# Tuning an antibody Fv against an HTH cro/C1-type domain protein

The target is an HTH cro/C1-type domain-containing protein from Alphaproteobacteria.

Target sequence: MSEAMIIDPERLVLVRKTRKIGRPKLAKLTGLSERAIARLEGALNAKGDVPLATVHRIAIALQVRPELLTGQLPFTMAALLPTEVPDCCSCGTCTAH

Starting Fv, numbered sequentially along each chain: VH: EVQLEQSGAELMKPGASVKISCKATGYTSSRKFMEWIKQRPGHSLEWIGEISTSAGIAYYNEKVKGKVTFTADASSNTAYMQLSSLTSEDSAVYYCAREDGNNIYWGQGTTLTVSS VL: DIELTQSPATLSVTPGDSVSLSCRASQSVSDLLHWYQQKSHESPRLLIKYADELVSGIPSRFSGSGSGTDFTLSINSVETEDFGVYFCQQFDDDPYTFGGGTKLDIK

Folding the sequences together gives this model.
């Protein structure tokens, strides 16, 4: 049971290429197949629906906020700066406060 | 249907610069990239790079870095490729291409001839 | 750069023959490979996308197969309009690259 999120395909391509990462490397970093990455980037008119955990794995690999990938943040130079992405609120760090 | 219309053939001298245009018509909702491809007689097709026409961000084959600049004008649905410091190795047919989700459409090609 | 090697370089056939064209990648490209047809003095035309998916409007005598490093374009019962050059292209990793082409000639 996972919450589905929609990745903006163009944003995913732009961020990945800005990091100068090919699909094979992103696949290794995220545990996704190269075809799955291509589909998230708009191949085969695929939907952008993915589990929230998958969005987080991609965001960590690309060092961006997950909200940039889903379109909730503006696509700006500041948003493209490498950043550490927290794992999730269900991790121990969220509950320690 | 998407159609890509490229600017006409160019005859240039070495050392000059040239700008080739590619105008998209017949489809306006795409956020896809415009691709640029070089074809020399007797050589394989060579991917030059691509530009996001919505974001204005370009990505280049490392082999052409410093030679080529991509720009785009979203209001006219036109992408541009500028080649600088022309040499005879730049003589080729240059294509633009764009995916619409089901197909990849190619422009008619622009022949560039560089001779002294 | 991922090198795509196409074979044979030239294939001479009679209309009605069935043929297979090969494209081999220097490393895996998954199924992120397209096949194009280019006739003399024309732009390339997409035939097969993602190794095996026939593009709408392309005759069903064309088919593609393979994944990883070895790919095949098949044409059942070649027709006179099929003569030209066929290219494979990978788009798995930058830079995107093309094979050297296979010329399909009439015998």
């Amino acid at each position: 049971m996972s919450e589905a999120m929609i990745i903006d395909p163009e944003r995913l391509v732009l961020v990945r290429k800005t990091r100068k990462i090919g699909r094979p490397k992103l696949a290794k970093l995220t545990g996704l197949s190269e075809r799955a990455i291509a589909r998230l980037e708009g191949a085969l008119n695929a939907k952008g629906d993915v589990p929230l955990a998958t969005v987080h794995r991609i965001a960590i690999a690309l060092q961006v906020r997950p909200e940039l990938l889903t379109g909730q943040l503006p696509f700006t130079m500041a948003a493209l700066l490498p950043t550490e992405v927290p794992d999730c609120c269900s991790c121990g760090t969220c509950t320690a406060h | 249907e998407v159609q890509l219309e490229q600017s006409g053939a160019e005859l240039m001298k070495p050392g000059a610069s040239v700008k080739i245009s590619c105008k998209a018509t017949g489809y306006t909702s795409s956020r896809k990239f415009m691709e640029w491809i070089k074809q020399r007689p007797g050589h394989s097709l060579e991917w030059i790079g691509e530009i996001s026409t919505s974001a204005g961000i370009a990505y280049y084959n490392e082999k052409v870095k410093g030679k080529v600049t991509f720009t785009a004008d979203a209001s006219s649905n036109t992408a541009y490729m500028q080649l600088s410091s022309l040499t005879s190795e730049d003589s080729a047919v240059y294509y633009c291409a764009r995916e619409d989700g089901n197909n990849i459409y190619w422009g008619q090609g622009t022949t560039l001839t560089v001779s002294s | 750069d991922i090198e795509l090697t196409q074979s044979p370089a030239t294939l001479s056939v009679t209309p009605g023959d069935s043929v297979s064209l090969s494209c081999r990648a220097s490393q895996s490209v998954s199924d992120l490979l397209h096949w194009y047809q280019q006739k003399s003095h024309e732009s390339p035309r997409l035939l097969i996308k993602y190794a095996d998916e026939l593009v709408s409007g392309i005759p069903s005598r064309f088919s593609g197969s393979g994944s990883g490093t070895d790919f095949t374009l098949s044409i059942n019962s070649v027709e006179t309009e099929d003569f030209g050059v066929y290219f494979c292209q990978q788009f798995d990793d930058d830079p995107y690259t093309f094979g050297g082409g296979t010329k399909l000639d009439i015998k």

All structures and binding outcomes here are computed predictions, not measurements.

## 1. VL L32D

VL L32 rests against target E34 and A38. With L32D, the binder is predicted to grip the target far worse than the starting design, which remains the current lead. The mutant has no reliable placement, probably because aspartate removes hydrophobic surface and puts negative charge beside target E34.

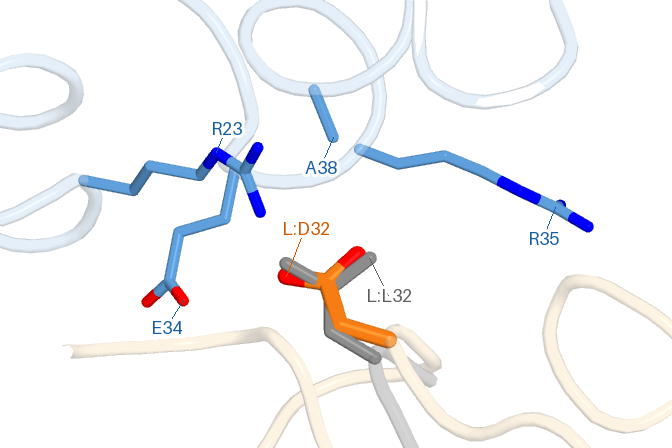
VL L32D, old side chain gray and new orange, with target R23, E34, R35 and A38 in blue. Each close-up shows one of several predicted models, with close polar atoms joined by dashes; the description keeps to bonds found in a majority of the models.

## 2. VH S52Q and G101Q

VH S52 hydrogen-bonds to target E10, while VH G101 grazes target N45. The predicted outcome of the two glutamines is a large loss of binding. No dependable complex emerges. Glutamine may be too long to replace serine beside E10, but neither substitution is tested alone.

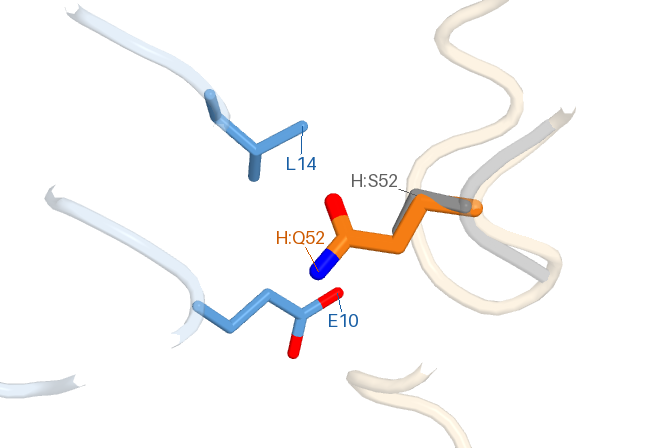
VH S52Q, overlaid on the earlier design's pose, with target E10 and L14.

## 3. VH S52G, VL S30D and F91L

VH S52 bonds to target E10, VL S30 touches target E34, and the VL F91 backbone bonds to target R23. This mutant is modelled as a worse binder than the current lead. VL L91 keeps the backbone bond, but VH positions 52 and 54 lose theirs to E10, and VL D30 faces the like-charged E34. Either could outweigh the contacts gained elsewhere.

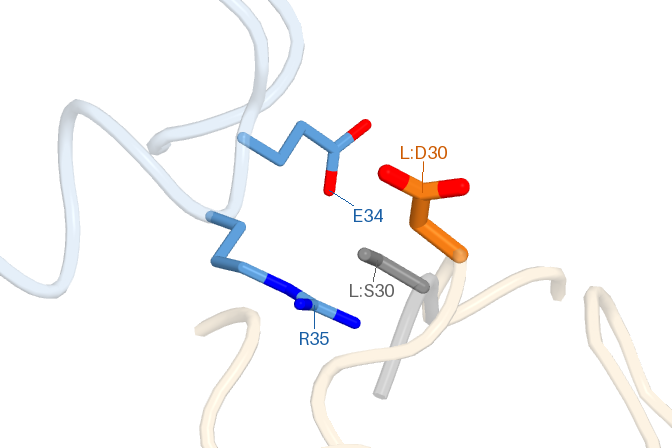
VL S30D with target E34 and R35.

## 4. VL D94W

VL D94 forms a salt bridge with target K17. With D94W, the expected grip is far weaker. The binding mode becomes uncertain, plausibly because tryptophan adds bulk and cannot balance the lysine's charge.

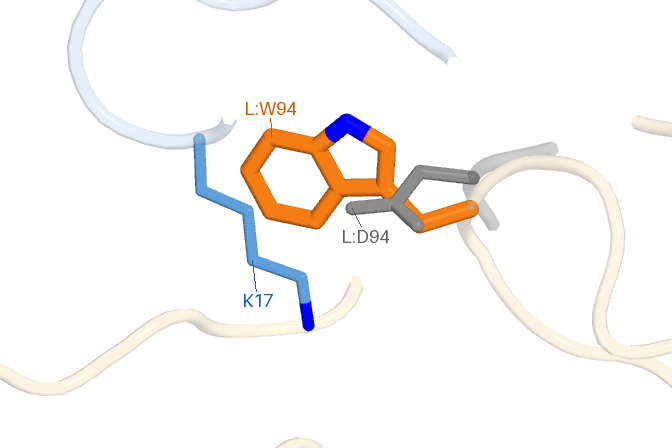
VL D94W with target K17.

## 5. VH Y59N, VL L32Y and D92M

VH Y59 lies against target L14 and K17, hydrogen-bonding to T18 and the L14 backbone. VL L32 touches target E34 and A38, and VL D92 meets target P24 near E34. Together the substitutions bring a large predicted loss of binding. Without a trustworthy structure, lost aromatic packing at VH 59 and crowding at VL 32 are only candidate explanations.

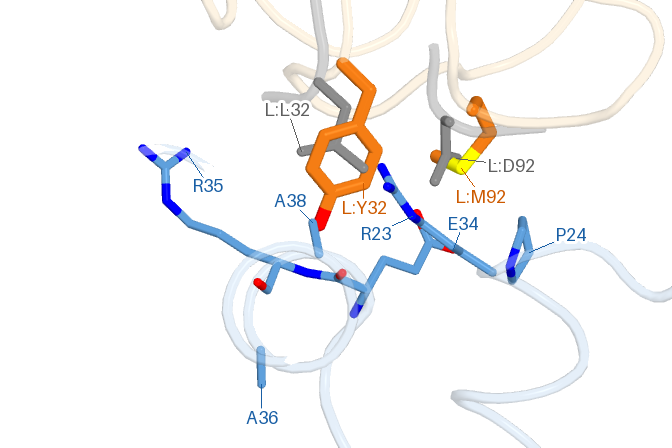
VL L32Y and D92M with target P24, E34, R35 and A38.

## 6. VL L32F, Y50D and D94T

VL L32 contacts target E34 and A38, VL Y50 covers target A43 and L44, and VL D94 pairs with target K17. The mutant is predicted to be a far worse binder than the current lead. Its position is unresolved. Removing both an aromatic contact and a salt bridge is probably costly, though the three effects cannot be separated.

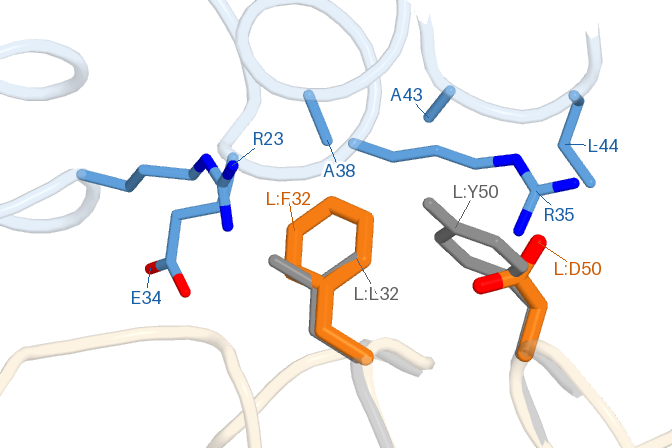
VL L32F and Y50D, overlaid on the earlier design's pose, with target E34, A38, A43 and L44.

## 7. VL D93G

VL D93 sits against target P24. With D93G, the modelled grip is far worse. No convincing arrangement is found, and that modest contact hardly explains why; glycine may loosen the CDR-L3 loop that also presents VL D94.

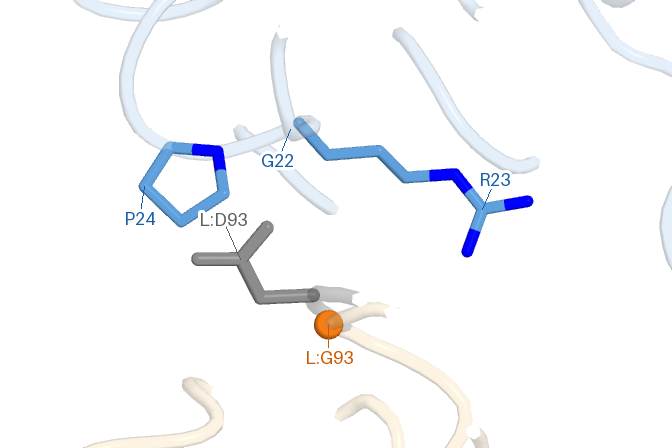
VL D93G with target G22, R23 and P24.

## 8. VH Y59F and E99Y

VH Y59 contacts target L14 and K17, with hydrogen bonds to T18 and the L14 backbone. VH E99 has no consistent target partner. The computed outcome is a large gain in binding, making this mutant the current lead.

VH F59 gives up the hydrogen bonds but keeps the packing, VH Y99 reaches target A43, and VH I104 now meets target L44. Better nonpolar coverage of that target loop is a likely reason, although either substitution could contribute.

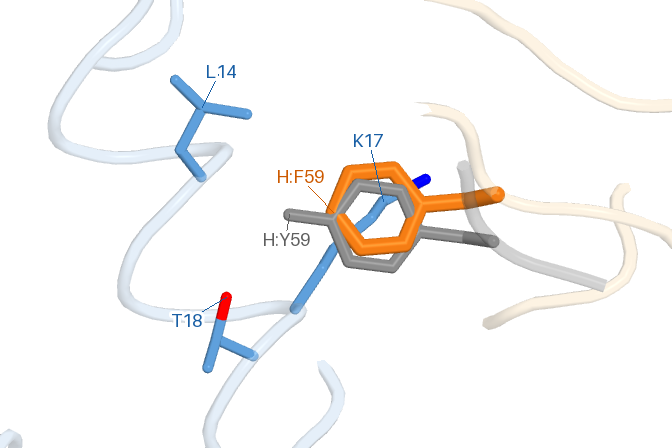
VH Y59F with target L14, K17 and T18.

## 9. VL D94K

VL D94 supplies a negative partner for target K17. The D94K mutant is expected to bind far worse than the current lead. It cannot be placed reliably. Lysine would repel K17, and the similar result with tryptophan suggests that the acid itself matters.

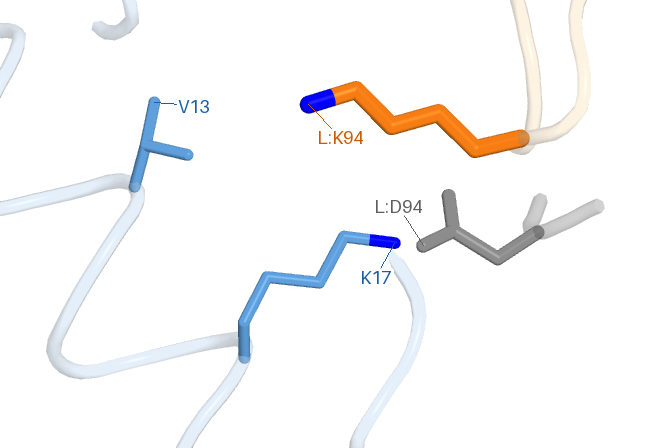
VL D94K with target V13 and K17.

## 10. VL D92S

VL D92 touches target P24 and lies near target E34, another acid. With D92S, the binder is predicted to grip better and becomes the current lead. Serine hydrogen-bonds to E34, apparently turning a repulsion into an attraction, and VL D31 gains packing against target R35.

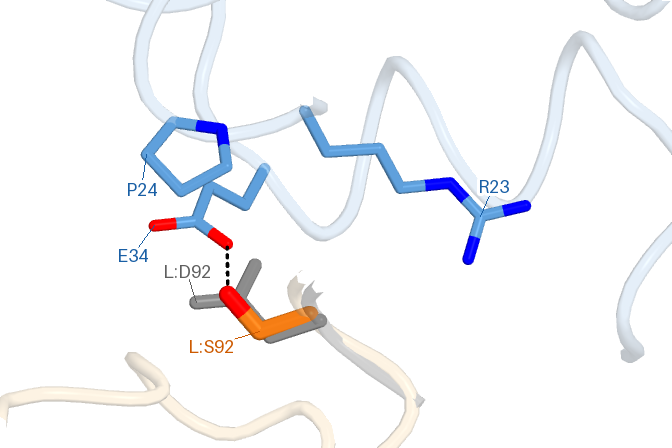
VL D92S with target R23, P24 and E34.

## 11. VH S52Y and VL S30R

VH S52 hydrogen-bonds to target E10, and VL S30 lies against target E34. The predicted outcome is a large loss of binding. VL R30 forms a salt bridge with E34 and VH Y52 leans on target E10 and L14, but VH 52 and 54 no longer bond to E10. Those small polar contacts may be worth more than the additions, though the arginine could share the blame.

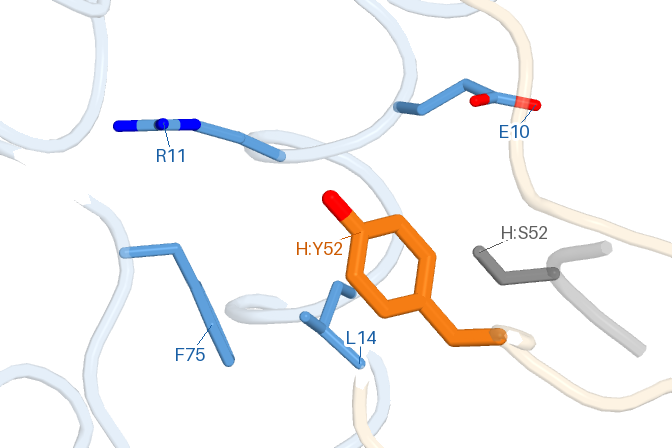
VH S52Y with target E10, R11, L14 and F75.

## 12. VH R31A and N102D

VH R31 bonds to the target E41 backbone and touches G42, close to the positive target R23. VH N102 skims target L44 and N45. This mutant is modelled as about as good a binder as the current lead, which is kept. VH A31 has no lasting contact, and VH D102 stays marginal. Relief of repulsion may offset the arginine's lost contacts.

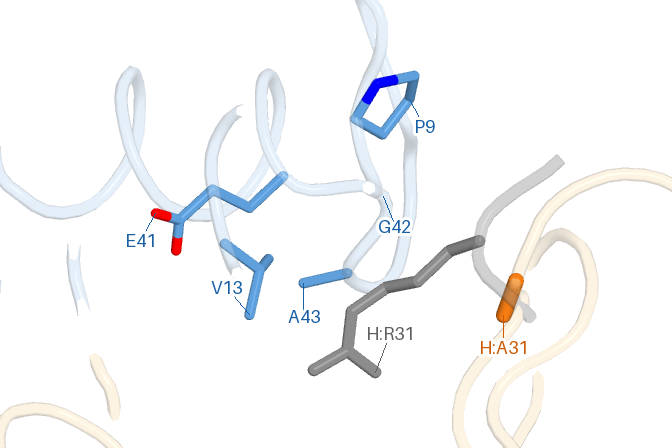
VH R31A with target E41, G42 and A43.

## 13. VH F33I and G101D, VL S92L

VH F33 touches target E10, V13 and L14, VH G101 bonds backbone to backbone with target N45, and VL S92 bonds to target E34. With these substitutions, the predicted grip improves, and all three pass into the current lead.

VH I33 retains E10 and V13, while VH S52 picks up L14. VH D101 keeps the backbone bond, and VL L92 trades a hydrogen bond for packing against target P24 and E34. VH A55 also reaches target F75. A closer overall fit is plausible, but no single substitution can be credited.

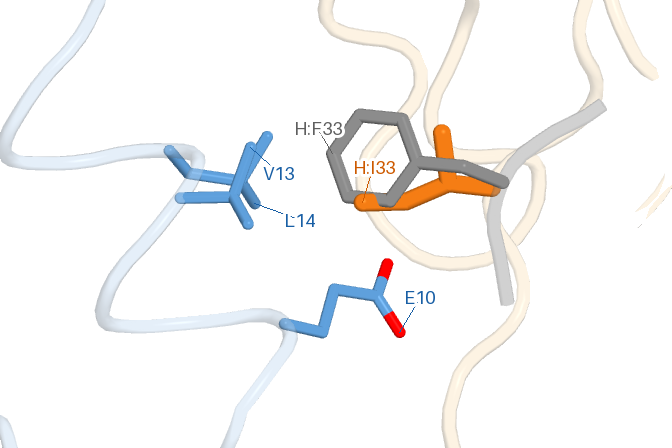
VH F33I with target E10, V13 and L14.

## 14. VH R31M, VL L32V and Y50R

VH R31 contacts target E41 and G42, and VL L32 target E34, R35 and A38. VL Y50 spans target R35, A38 and A43 through N45. The modelled outcome is a loss of binding. VH M31 shifts to target P9 and E10, and VL V32 scarcely reaches A38. VL R50 bonds to the target L44 backbone but approaches the positive R35. Thinner packing and charge repulsion are likely causes.

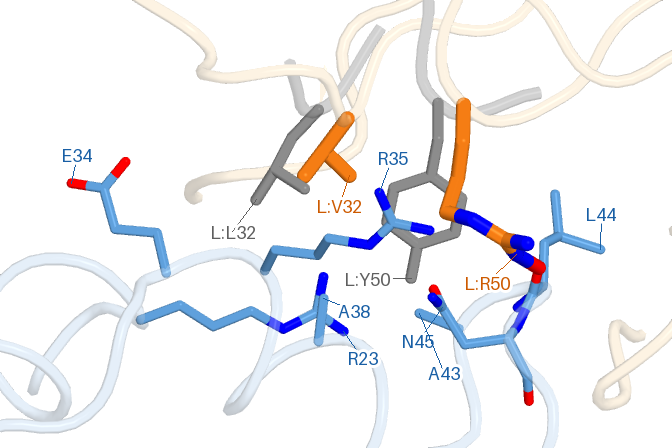
VL Y50R and L32V with target R35, A38, L44 and N45.

## 15. VH E50H and F59L

VH E50 forms a salt bridge with target K17, and VH F59 presses against target L14 and K17. The mutant is predicted to be a worse binder than the current lead. VH H50 touches K17 without the bridge, while VH L59 keeps both partners. Histidine may suit this spot poorly, or leucine may fill it less well than a ring.

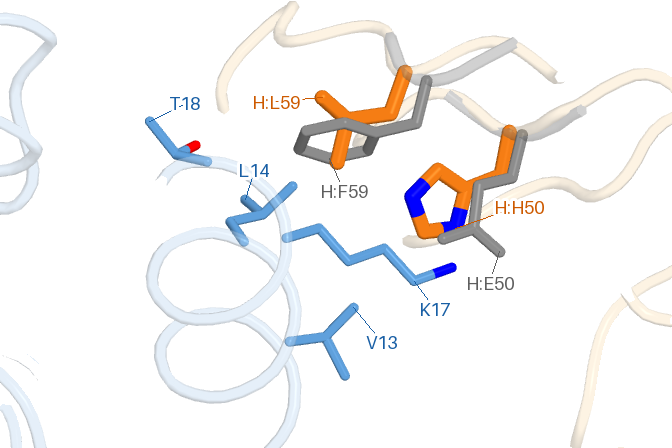
VH F59L and E50H with target V13, L14, K17 and T18.

## 16. VH E50S

VH E50, paired with target K17, now changes alone. With E50S, the expected grip is about the same, and the current lead stands. Serine only brushes K17, so this salt bridge appears dispensable. The previous loss therefore more likely reflects the histidine itself or VH F59L.

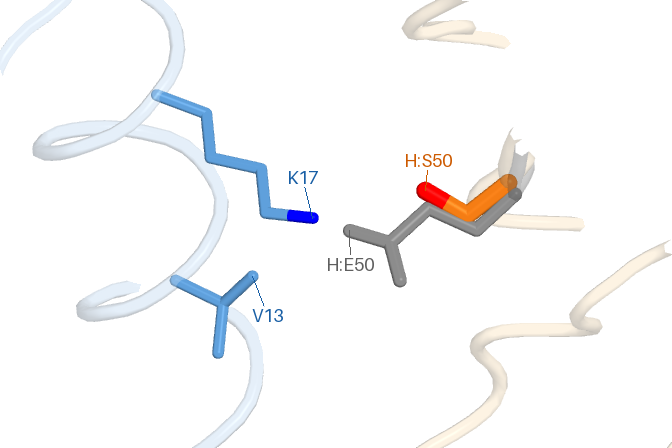
VH E50S with target V13 and K17.

## 17. VL E53R

VL E53 makes a salt bridge with target R35 and a hydrogen bond with target N45. The predicted outcome of E53R is no real change in binding, so glutamate stays. Arginine loses both interactions and puts like charge near R35. The contacts do not explain this tolerance.

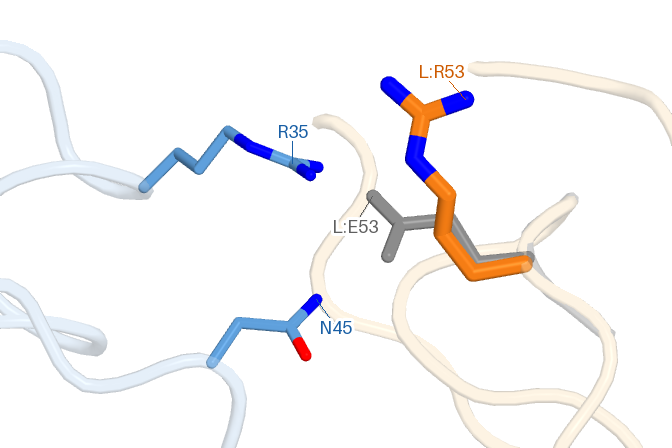
VL E53R with target R35 and N45.

## 18. VH D101V

VH D101 bonds through its backbone to that of target N45. The D101V mutant is computed to bind about as well as the current lead and is not adopted. Valine keeps the bond, which probably explains why the side chain matters little.

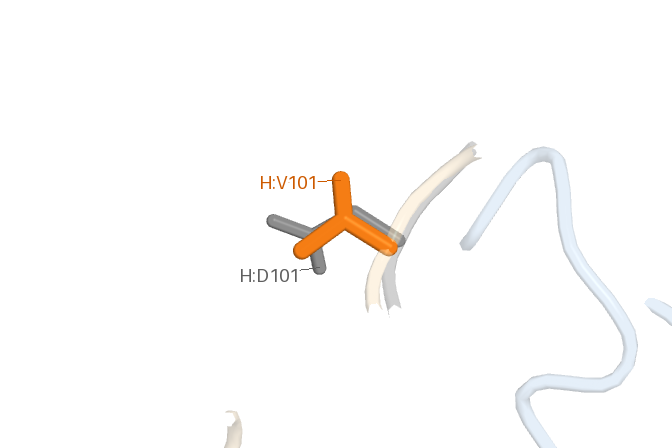
VH D101V, with no target residue near enough to draw.

## The resulting design and what the target wants

The best design is mutant 13, predicted to bind far better than the starting Fv. Relative to the start, it carries VH F33I, Y59F, E99Y and G101D, plus VL D92L.

Final sequence: VH: EVQLEQSGAELMKPGASVKISCKATGYTSSRKIMEWIKQRPGHSLEWIGEISTSAGIAFYNEKVKGKVTFTADASSNTAYMQLSSLTSEDSAVYYCARYDDNNIYWGQGTTLTVSS VL: DIELTQSPATLSVTPGDSVSLSCRASQSVSDLLHWYQQKSHESPRLLIKYADELVSGIPSRFSGSGSGTDFTLSINSVETEDFGVYFCQQFLDDPYTFGGGTKLDIK

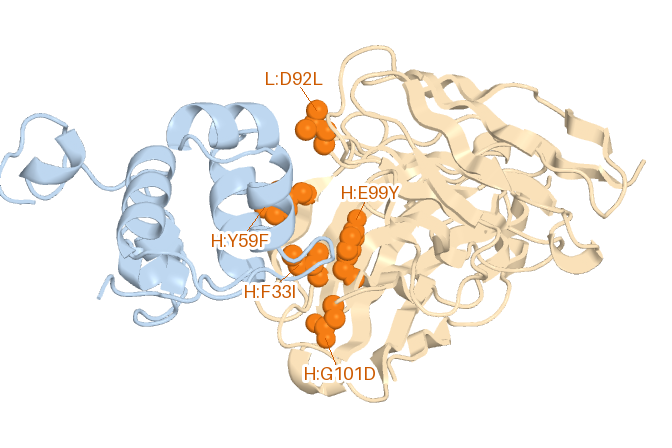
The final complex, target pale blue and binder pale orange, with side chains that differ from the start as orange spheres.

The predictions favor keeping VL D94 opposite target K17, VL D93 beside target P24, and VL L32 against the target helix bearing E34 and A38. Single substitutions at each sharply weaken modelled binding. At VL 92 they favor a neutral residue, serine or, in the best combination, leucine.

Evidence from combined substitutions is less direct. It favors a small hydrogen-bonding serine at VH 52 for target E10, isoleucine at VH 33 against target V13, and phenylalanine at VH 59 against target L14. Tyrosines at VH 99 and VL 50 suit the target's A43 and L44.

The predictions argue against acids near target E34, bulk at VH 52 and glycine at VL 93. They are more permissive at VH 50, VH 101 and VL 53, so a visible salt bridge, like those of VH E50 and VL E53, need not be one that predicted binding depends on.